# Designing a Minibinder Against Dermatopontin

The target is dermatopontin from the sea slug *Elysia crispata*, and the binder is a 64-residue minibinder.

Target sequence: MKFLLPMALIVLAVDLNTAWAQDFDWLQSLGWGQDFDNDFHLRLKKVCPQGDVLSDVYSIHHKVYQDRRSRLTCRPVPSGAAPGNCTWTRRYVNEWDGPVLFMCPANKVLAGIDSKFDTLVSDRRFKFQCCEYPGYKTSECQLTGYLNDWQDEMSYSASNDAVLTGWFSYHDNGFEDRRHKLVECLFSEKAI

Starting binder sequence: MTYKELKQAMAQEFLSWVLEEREKRGGSSSSSSSGFDFEEVKEELSDLLASDDDDDYFVFRLKR

Co-folded model of the target and the binder:
């Protein structure tokens, strides 16, 4: 009697506190109060203003939605270079559940992303925009390591003198998520 | 690293990933139900890398 009564009260108190904590944790897991470029299951489209390029990526995963919300940040291209033409990939660069293996043409810079979600496969397909900067080149390019673990936060900022030029991503059906890598290059004026 | 060296590095990592995914799905290359044909993927990727057009997008789509 005495032992059963304390255990029952402890279980009830833990259940009430657990329910309250789960509601708060659930709201935080949605990214409530944060600024994102997409909602779960909706299109992510970010296009940098002319003369700006993608510089930062922040992304969170939600296990119930099996998707990510992302915030992409643009900044002026280094050295204030004047933009040339910008071109979108005509097709999605990946198949559903397929890897993304993408790089802009040489010396061009990543300036836009367009991504759609499919609820049947719980995955995204991607299009990218690359912009030319006449008189400028990319050099000393590096592929990052994985920028996120499965179902974890992704947070990356390009170095101040660098630009992003490529995007690499794998899907896993067990986690219903993607891990990402980026290509970062130095950006400088061509010698004449 | 150079643009060509970067392409090769990404391709090598991608092929390693394809091998790992095939192993997760049972490891046999004799069944079409494994989802990938590694030798076909390797051949297609090798053909893409042999393309010497740095003025175009580098894009590889994994076929099923």
């Amino acid at each position: 009697m005495k032992f059963l009564l304390p255990m029952a009260l402890i279980v009830l108190a833990v259940d009430l506190n657990t329910a309250w904590a789960q509601d708060f944790d659930w709201l935080q897991s949605l990214g409530w109060g944060q600024d994102f470029d997409n909602d779960f299951h909706l299109r992510l489209k970010k296009v940098c203003p002319q003369g700006d390029v993608l510089s930062d990526v922040y992304s969170i995963h939600h296990k119930v939605y099996q998707d990510r919300r992302s915030r992409l940040t643009c900044r002026p291209v280094p050295s204030g270079a004047a933009p040339g033409n910008c071109t979108w990939t005509r097709r999605y660069v990946n198949e559903w559940d397929g890897p993304v293996l993408f790089m802009c043409p040489a010396n061009k810079v990543l300036a836009g992303i367009d991504s759609k979600f499919d609820t049947l496969v719980s995955d995204r397909r991607f299009k990218f925009q690359c912009c030319e900067y006449p008189g400028y080149k990319t050099s000393e390019c590096q592929l990052t390591g994985y920028l996120n673990d499965w179902q974890d936060e992704m947070s990356y900022s390009a170095s101040n003198d660098a630009v992003l030029t490529g995007w690499f991503s794998y899907h896993d059906n067990g986690f219903e998520d993607r891990r990402h890598k980026l290509v970062e290059c130095l950006f400088s004026e061509k010698a004449i | 690293m150079t643009y060509k060296e970067l392409k090769q590095a990404m391709a090598q990592e991608f092929l390693s990933w394809v091998l790992e995914e095939r192993e997760k799905r049972g490891g046999s290359s004799s069944s079409s139900s494994s989802g990938f044909d590694f030798e076909e993927v390797k051949e297609e990727l090798s053909d893409l890398l042999a393309s010497d057009d740095d003025d175009d997008y580098f894009v590889f789509r994994l076929k099923r």

Everything said here about structure or binding, outcomes included, is a computational prediction, not a measurement.

## D to E at position 56

D56 sat in the binder loop leading into its strand, at the very edge of the interface, where it only grazed the target's P105. The swap to E kept the negative charge and lengthened the side chain.

Predicted affinity increased, and D56E became the new baseline. E56 still made only marginal contact with P105, so the contacts don't explain the gain.

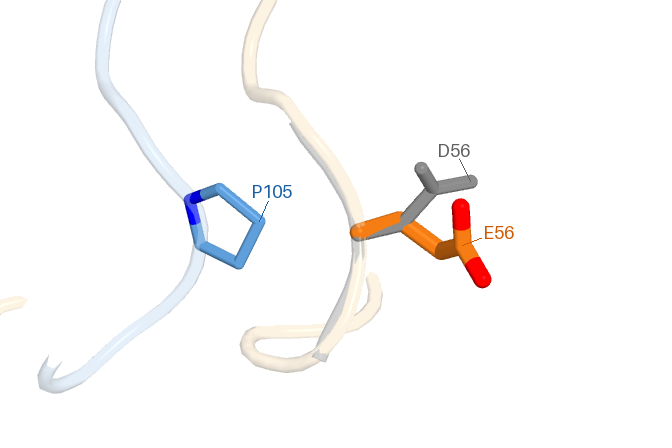
Close-up of D to E at position 56, with the old side chain in gray, the new one in orange and the target's P105 in blue. The close-ups each come from a single predicted structure, whose polar contacts are dashed; the description keeps to bonds found in a majority of the models.

## V to I at position 59 and R to Y at position 61

These two swaps came together at the end of the binder's strand. V59 packed against the target's V93 and F102. R61 lay over R91 and V93, with its side chain hydrogen-bonded to the backbone of Y92, although its positive charge was close to that of R91.

With both in place, predicted affinity decreased, and the baseline stayed as it was. I59 kept its predecessor's contacts. Y61 kept the hydrogen bond to Y92's backbone and packed on Y92 and V93, no longer on R91. Relieving the like charges was evidently not enough to help, but the pair can't be separated, so neither swap can be blamed alone.

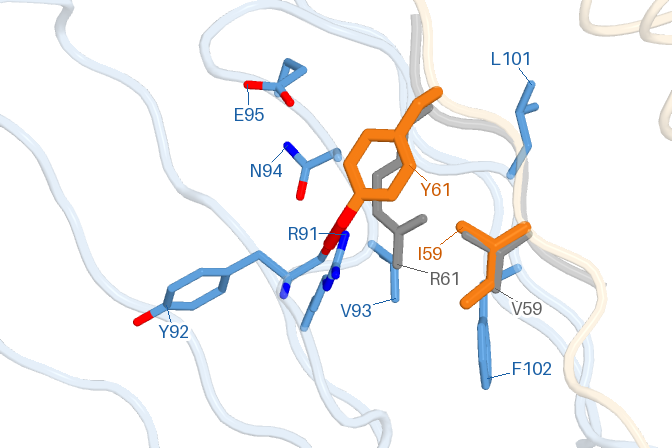
Close-up of V to I at position 59 and R to Y at position 61, with the target's R91, Y92, V93 and F102 among the residues drawn.

## Y to F at position 3

Y3, near the start of the binder's helix, rested on the target's M103, P105 and A106, and its side chain hydrogen-bonded to the backbone of C104. Phenylalanine keeps the ring but drops the hydroxyl.

Predicted affinity decreased, so Y3 was retained. F3 packed on the same three residues and lost only the hydrogen bond. That loss is the likely reason, since a polar group on the target was left without its partner.

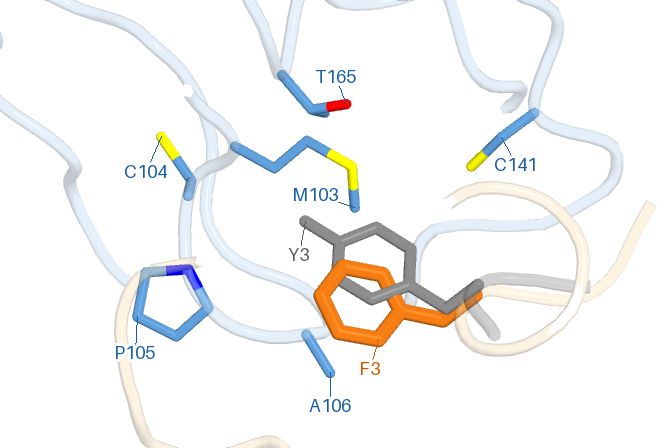
Close-up of Y to F at position 3, with the target's M103, C104, P105 and A106 among the residues drawn.

## F to D at position 58

F58 sat in the binder's strand, where its backbone paired with that of the target's M103 and its ring packed on the same residue. The swap put a short, charged side chain in place of a large aromatic one.

Predicted affinity was essentially unchanged, and the baseline was kept. D58 preserved the backbone hydrogen bond with M103 and still lay against that residue. The surviving backbone pairing may be what made so drastic a change tolerable.

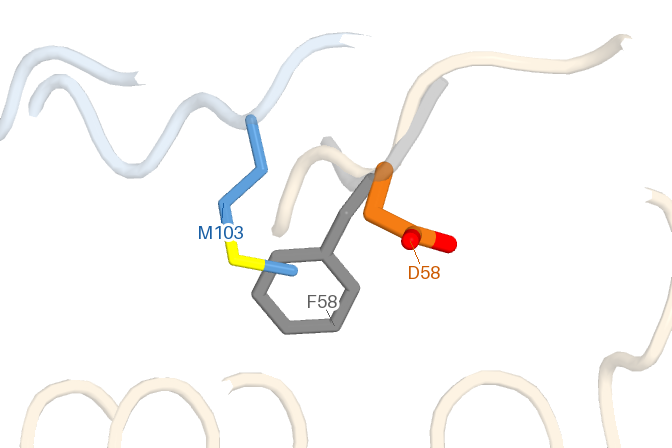
Close-up of F to D at position 58, beside the target's M103.

## M to L at position 10 and F to Y at position 14

These helix residues are one turn apart, facing the target. M10 packed on M103, L143 and F168, and F14 on P99, L101 and Y170. The variant exchanged one greasy side chain for another and added a hydroxyl to the aromatic ring.

Predicted affinity increased, and the double variant became the baseline. L10 kept its contacts and added L101. Y14 stayed on P99 and L101 but left Y170. Nearby, Y3's side chain exchanged its hydrogen bond to C104 for bonds to the backbone of N107 and to T138. Which swap brought the gain could not be told from this variant.

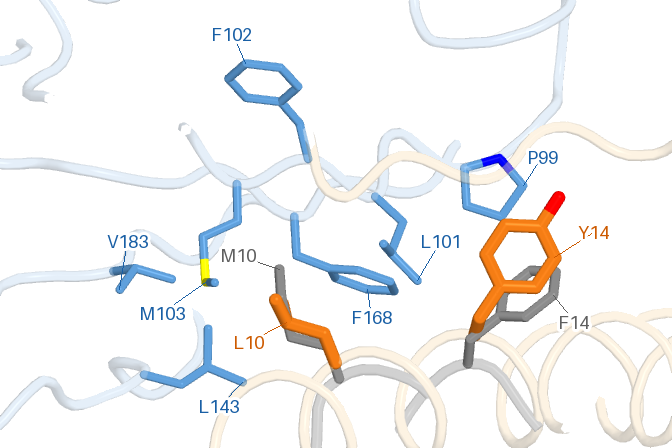
Close-up of M to L at position 10 and F to Y at position 14, with the target's P99, L101, M103, L143 and F168 among the residues drawn.

## L to Q at position 10

L10 now packed on the target's L101, M103, L143 and F168, a largely hydrophobic patch. Glutamine is of similar length but polar.

Predicted affinity held level, and L10 stayed in the baseline. The binder shifted slightly on the target. Q10 lost L143 but remained on M103 and F168, and its side chain hydrogen-bonded to the backbone of L101. That new bond plausibly offset the poorer match between a polar group and a greasy surface.

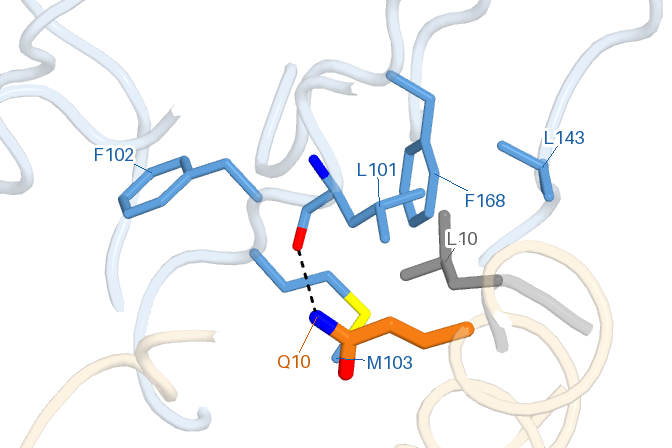
Close-up of L to Q at position 10, with the target's L101, M103, L143 and F168 among the residues drawn.

## Y to F at position 14

This swap removed the hydroxyl from Y14, which packed on the target's P99 and L101, while leaving L10 in place.

Predicted affinity decreased sharply, and Y14 was kept. F14 held on to P99 and L101 and even gained F168, so lost packing is not the answer. The hydroxyl evidently matters in the prediction, yet Y14 had no hydrogen bond to the target through it, and the contacts leave its role unexplained.

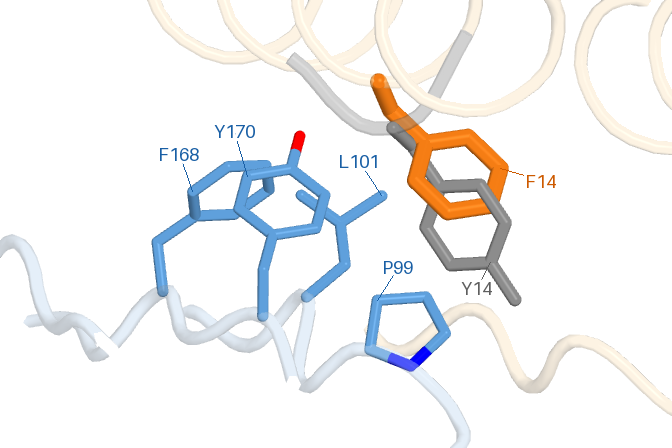
Close-up of Y to F at position 14, with the target's P99, L101, F168 and Y170.

## L to A at position 10

The same L10, again packed on L101, M103, L143 and F168, was cut back to a single methyl group.

Predicted affinity fell by a large margin, leaving the baseline unchanged. A10 reached only F168. The likely reason is size: alanine is too small to cover the patch, whereas glutamine, though polar, was long enough to stay engaged.

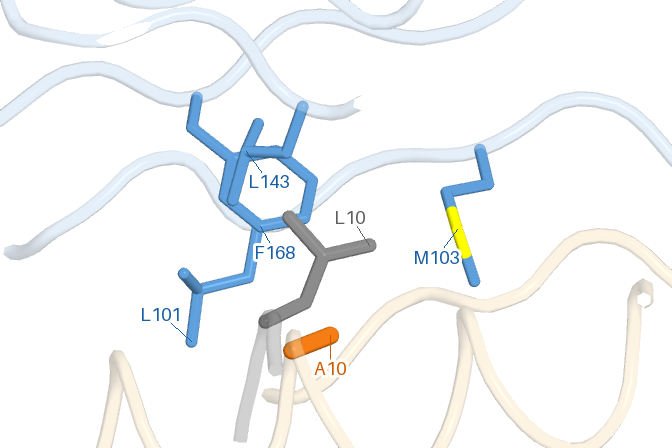
Close-up of L to A at position 10, with the target's L101, M103, L143 and F168.

## E to Y at position 20 and E to V at position 56

E20, on the helix, brushed the target's Y170, and E56, in the loop, brushed P105. Both swaps replaced a negative charge with a bulkier or greasier group.

Together they brought a large decrease in predicted affinity, and both glutamates remained. Y20 found no lasting contact with the target. V56 packed on M103 and formed a backbone hydrogen bond with it, while the whole binder shifted and Y3 lost its bonds to N107 and T138. More contact at position 56 did not mean a better design, though this pair alone can't say which swap did the harm.

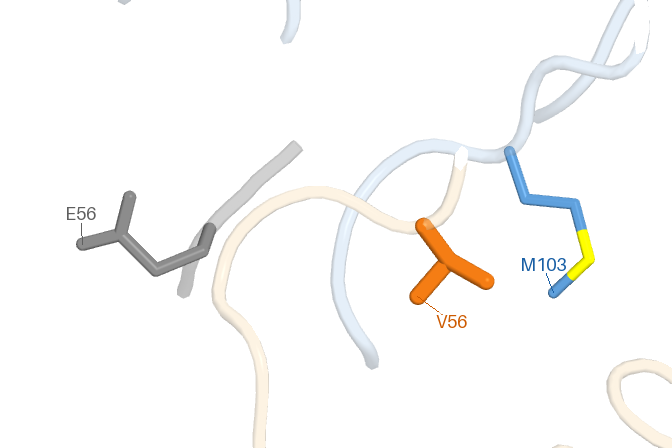
Close-up of E to V at position 56, with the old binder laid onto the new pose and the target's M103 drawn.

## E to N at position 56

Here E56, still at the margin by P105, became asparagine, which is polar but shorter and uncharged.

Predicted affinity decreased, and E56 stayed. N56 touched P105 as lightly as before. With local contact unchanged, loss of the negative charge is a reasonable suspect, though the contacts don't prove it.

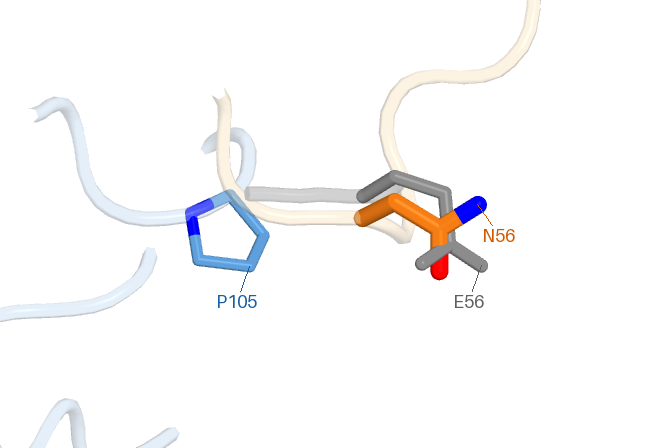
Close-up of E to N at position 56, beside the target's P105.

## L to M at position 10

This swap restored methionine at position 10 while Y14 remained. L10 was packed on L101, M103, L143 and F168.

Predicted affinity barely moved, and leucine was kept. M10 covered the same four residues and also reached V183. Two flexible, greasy side chains of similar size seem interchangeable here. Together with the large loss on returning Y14 to phenylalanine, this suggests that the earlier double swap owed its gain mainly to the tyrosine.

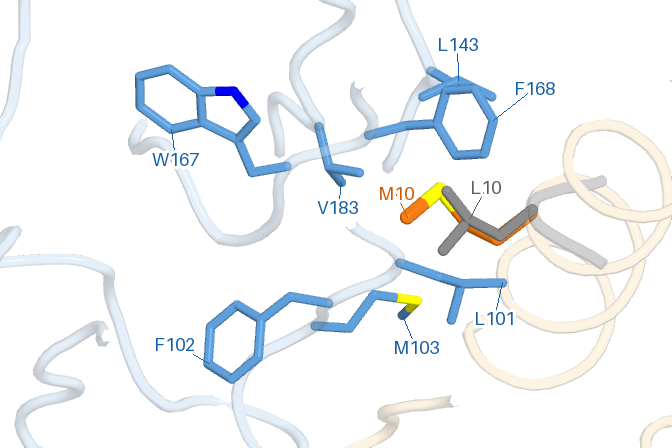
Close-up of L to M at position 10, with the target's L101, M103, L143, F168 and V183 among the residues drawn.

## L to R at position 6

L6, on the helix's target-facing side, packed on M103, C141 and V183. Arginine is longer and positively charged.

Predicted affinity dropped heavily, and L6 was retained. R6 turned to M103, C104 and P105, and its side chain hydrogen-bonded to the backbone of M103 and C104, but the binder shifted and contact with V183 was gone. A charge in a greasy contact is the likely problem, and the new hydrogen bonds did not make up for it.

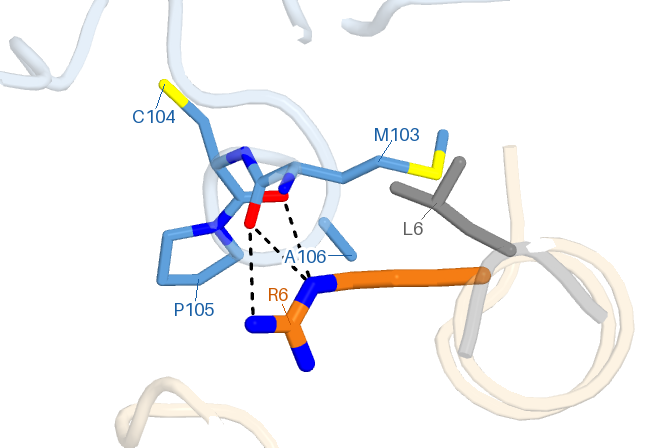
Close-up of L to R at position 6, with the old binder laid onto the new pose and the target's M103, C104, P105 and A106 drawn.

## Y to Q at position 3 and L to E at position 6

This variant changed two neighboring helix positions. Y3 packed on M103, A106 and C141 and hydrogen-bonded to N107's backbone and to T138; L6 packed on M103, C141 and V183.

Predicted affinity again decreased greatly, with no change to the baseline. Q3 kept no lasting contact with the target. E6 packed on M103 and A106 and hydrogen-bonded to A106's backbone, while the binder moved. Losing an aromatic ring and a greasy side chain together fits the result, but their shares can't be divided.

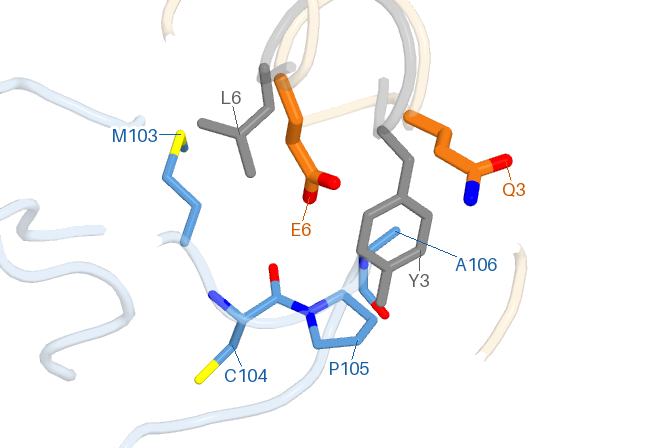
Close-up of Y to Q at position 3 and L to E at position 6, with the old binder laid onto the new pose and the target's M103, C104, P105 and A106 drawn.

## E to I at position 56

E56, on the fringe near P105, was now exchanged alone for a greasy, branched residue.

The result was a large decrease in predicted affinity, and E56 remained. As V56 had done, I56 packed on M103 and formed a backbone hydrogen bond with it, and the binder shifted. The position appears to favor an acid over a greasy side chain, even one that gains contact.

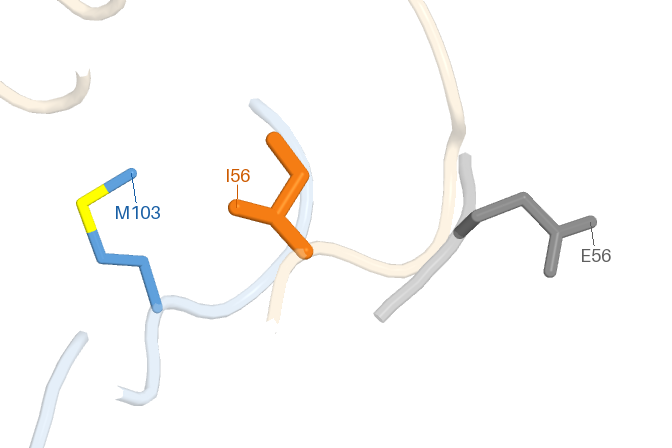
Close-up of E to I at position 56, with the old binder laid onto the new pose and the target's M103 drawn.

## W to V at position 17

W17, farther along the helix, packed broadly on the target's G98, P99 and Y170. Valine is far smaller.

Predicted affinity increased, and W17V became the new baseline. V17 touched only Y170, and K24 lost its salt bridge with D172. E13 gained a hydrogen bond to Y146, but nothing in the contacts clearly accounts for the improvement. Wide coverage by a large ring was not needed here.

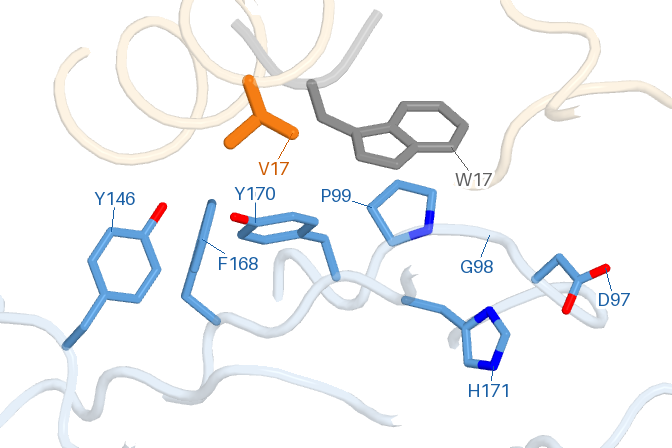
Close-up of W to V at position 17, with the target's G98, P99, Y146 and Y170 among the residues drawn.

## S to N at position 34

S34, in the binder's long flexible loop, just reached the target's N173. Asparagine offers a longer polar side chain.

Predicted affinity stayed about where it was, and serine was kept. N34 hydrogen-bonded to N173 and to the backbone of H171. Such bonds at a flexible, exposed edge may be worth little, since both partners can otherwise bond with water.

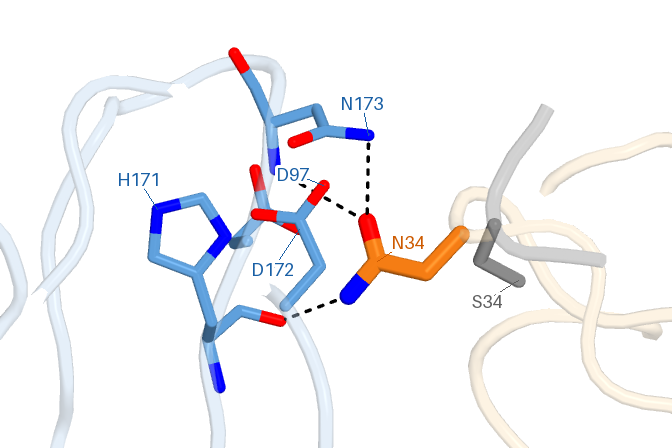
Close-up of S to N at position 34, with the target's H171, D172 and N173 among the residues drawn.

## F to V at position 60

F60, in the binder's strand, packed on P99 and L101, and its backbone paired with that of L101. Valine stays greasy but is much smaller.

Predicted affinity decreased, and F60 was retained. V60 kept the backbone pairing and its contact with L101 but no longer reached P99. The lost bulk is the likely reason.

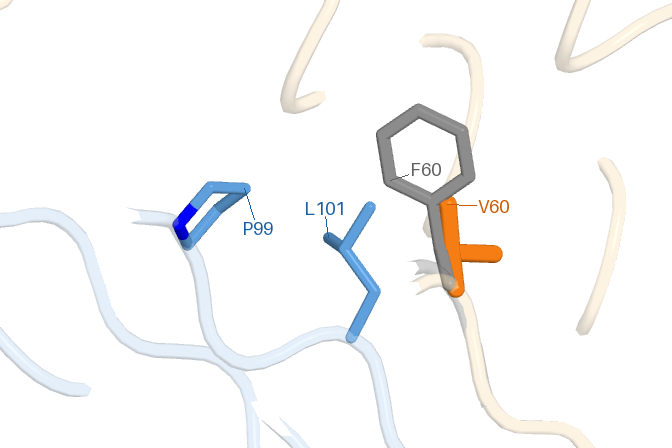
Close-up of F to V at position 60, with the target's P99 and L101.

## Y to P at position 57

Y57, just before the strand, packed on T89, F102, P105 and C130, and its side chain hydrogen-bonded to the backbone of T87. Proline removes the aromatic ring and the hydroxyl.

Predicted affinity showed no real change, and the baseline kept its tyrosine. P57 held only F102 and P105. Why losing the other contacts cost so little is not clear from the structure.

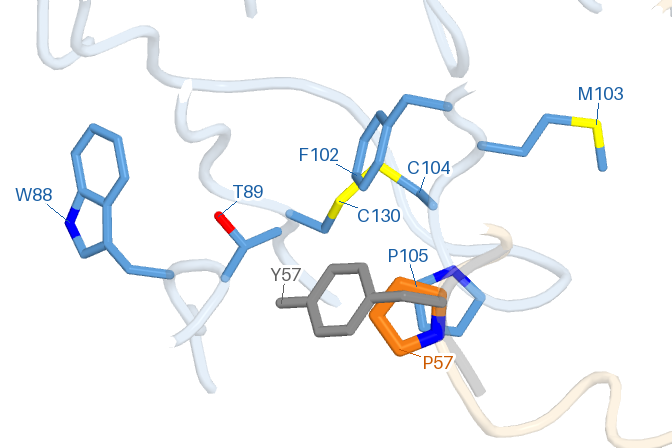
Close-up of Y to P at position 57, with the target's T89, F102, P105 and C130 among the residues drawn.

## The final design

The best design carries D56E, M10L, F14Y and W17V, and its predicted affinity is far higher than the starting design's.

Final binder sequence: MTYKELKQALAQEYLSVVLEEREKRGGSSSSSSSGFDFEEVKEELSDLLASDDDDEYFVFRLKR

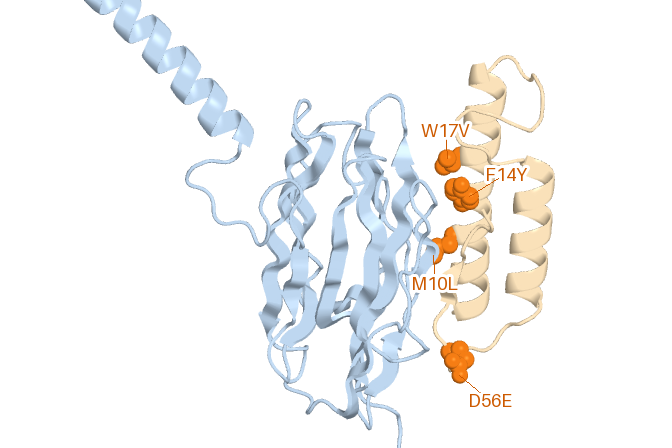
The whole final complex, with the target in pale blue, the binder in pale orange and the side chains that differ from the start shown as orange spheres.

## What this target wants from a binder

The predictions favor a helix laid across the target's greasy patch of L101, M103, L143, F168 and V183, beside a strand whose backbone pairs with L101 and M103.

On the helix, position 6 calls for a greasy side chain such as leucine; arginine was costly there, and glutamate did badly alongside a second swap. Position 10 needs length more than strict greasiness: leucine, methionine and glutamine were about equal, while alanine was far worse. Position 3 favors tyrosine, whose ring packs and whose hydroxyl finds a hydrogen bond. Position 14 also favors tyrosine over phenylalanine, for reasons the contacts don't reveal. At position 17, valine did better than tryptophan.

In the strand, position 60 rewards the bulk of phenylalanine, while position 58 tolerated even aspartate as long as the backbone pairing held. Valine and arginine at positions 59 and 61 are best left together, since only their joint replacement was tried. In the loop before the strand, position 56 favors glutamate over aspartate, asparagine and isoleucine, although it hardly meets the target. Position 57 accepts tyrosine or proline.

What to avoid is a charge at position 6, a side chain too short at position 10, and a greasy residue at position 56. The broader lesson is that added contacts or hydrogen bonds are no guarantee of higher predicted affinity: isoleucine at position 56 gained contacts and was much worse, while valine at position 17 lost them and was better.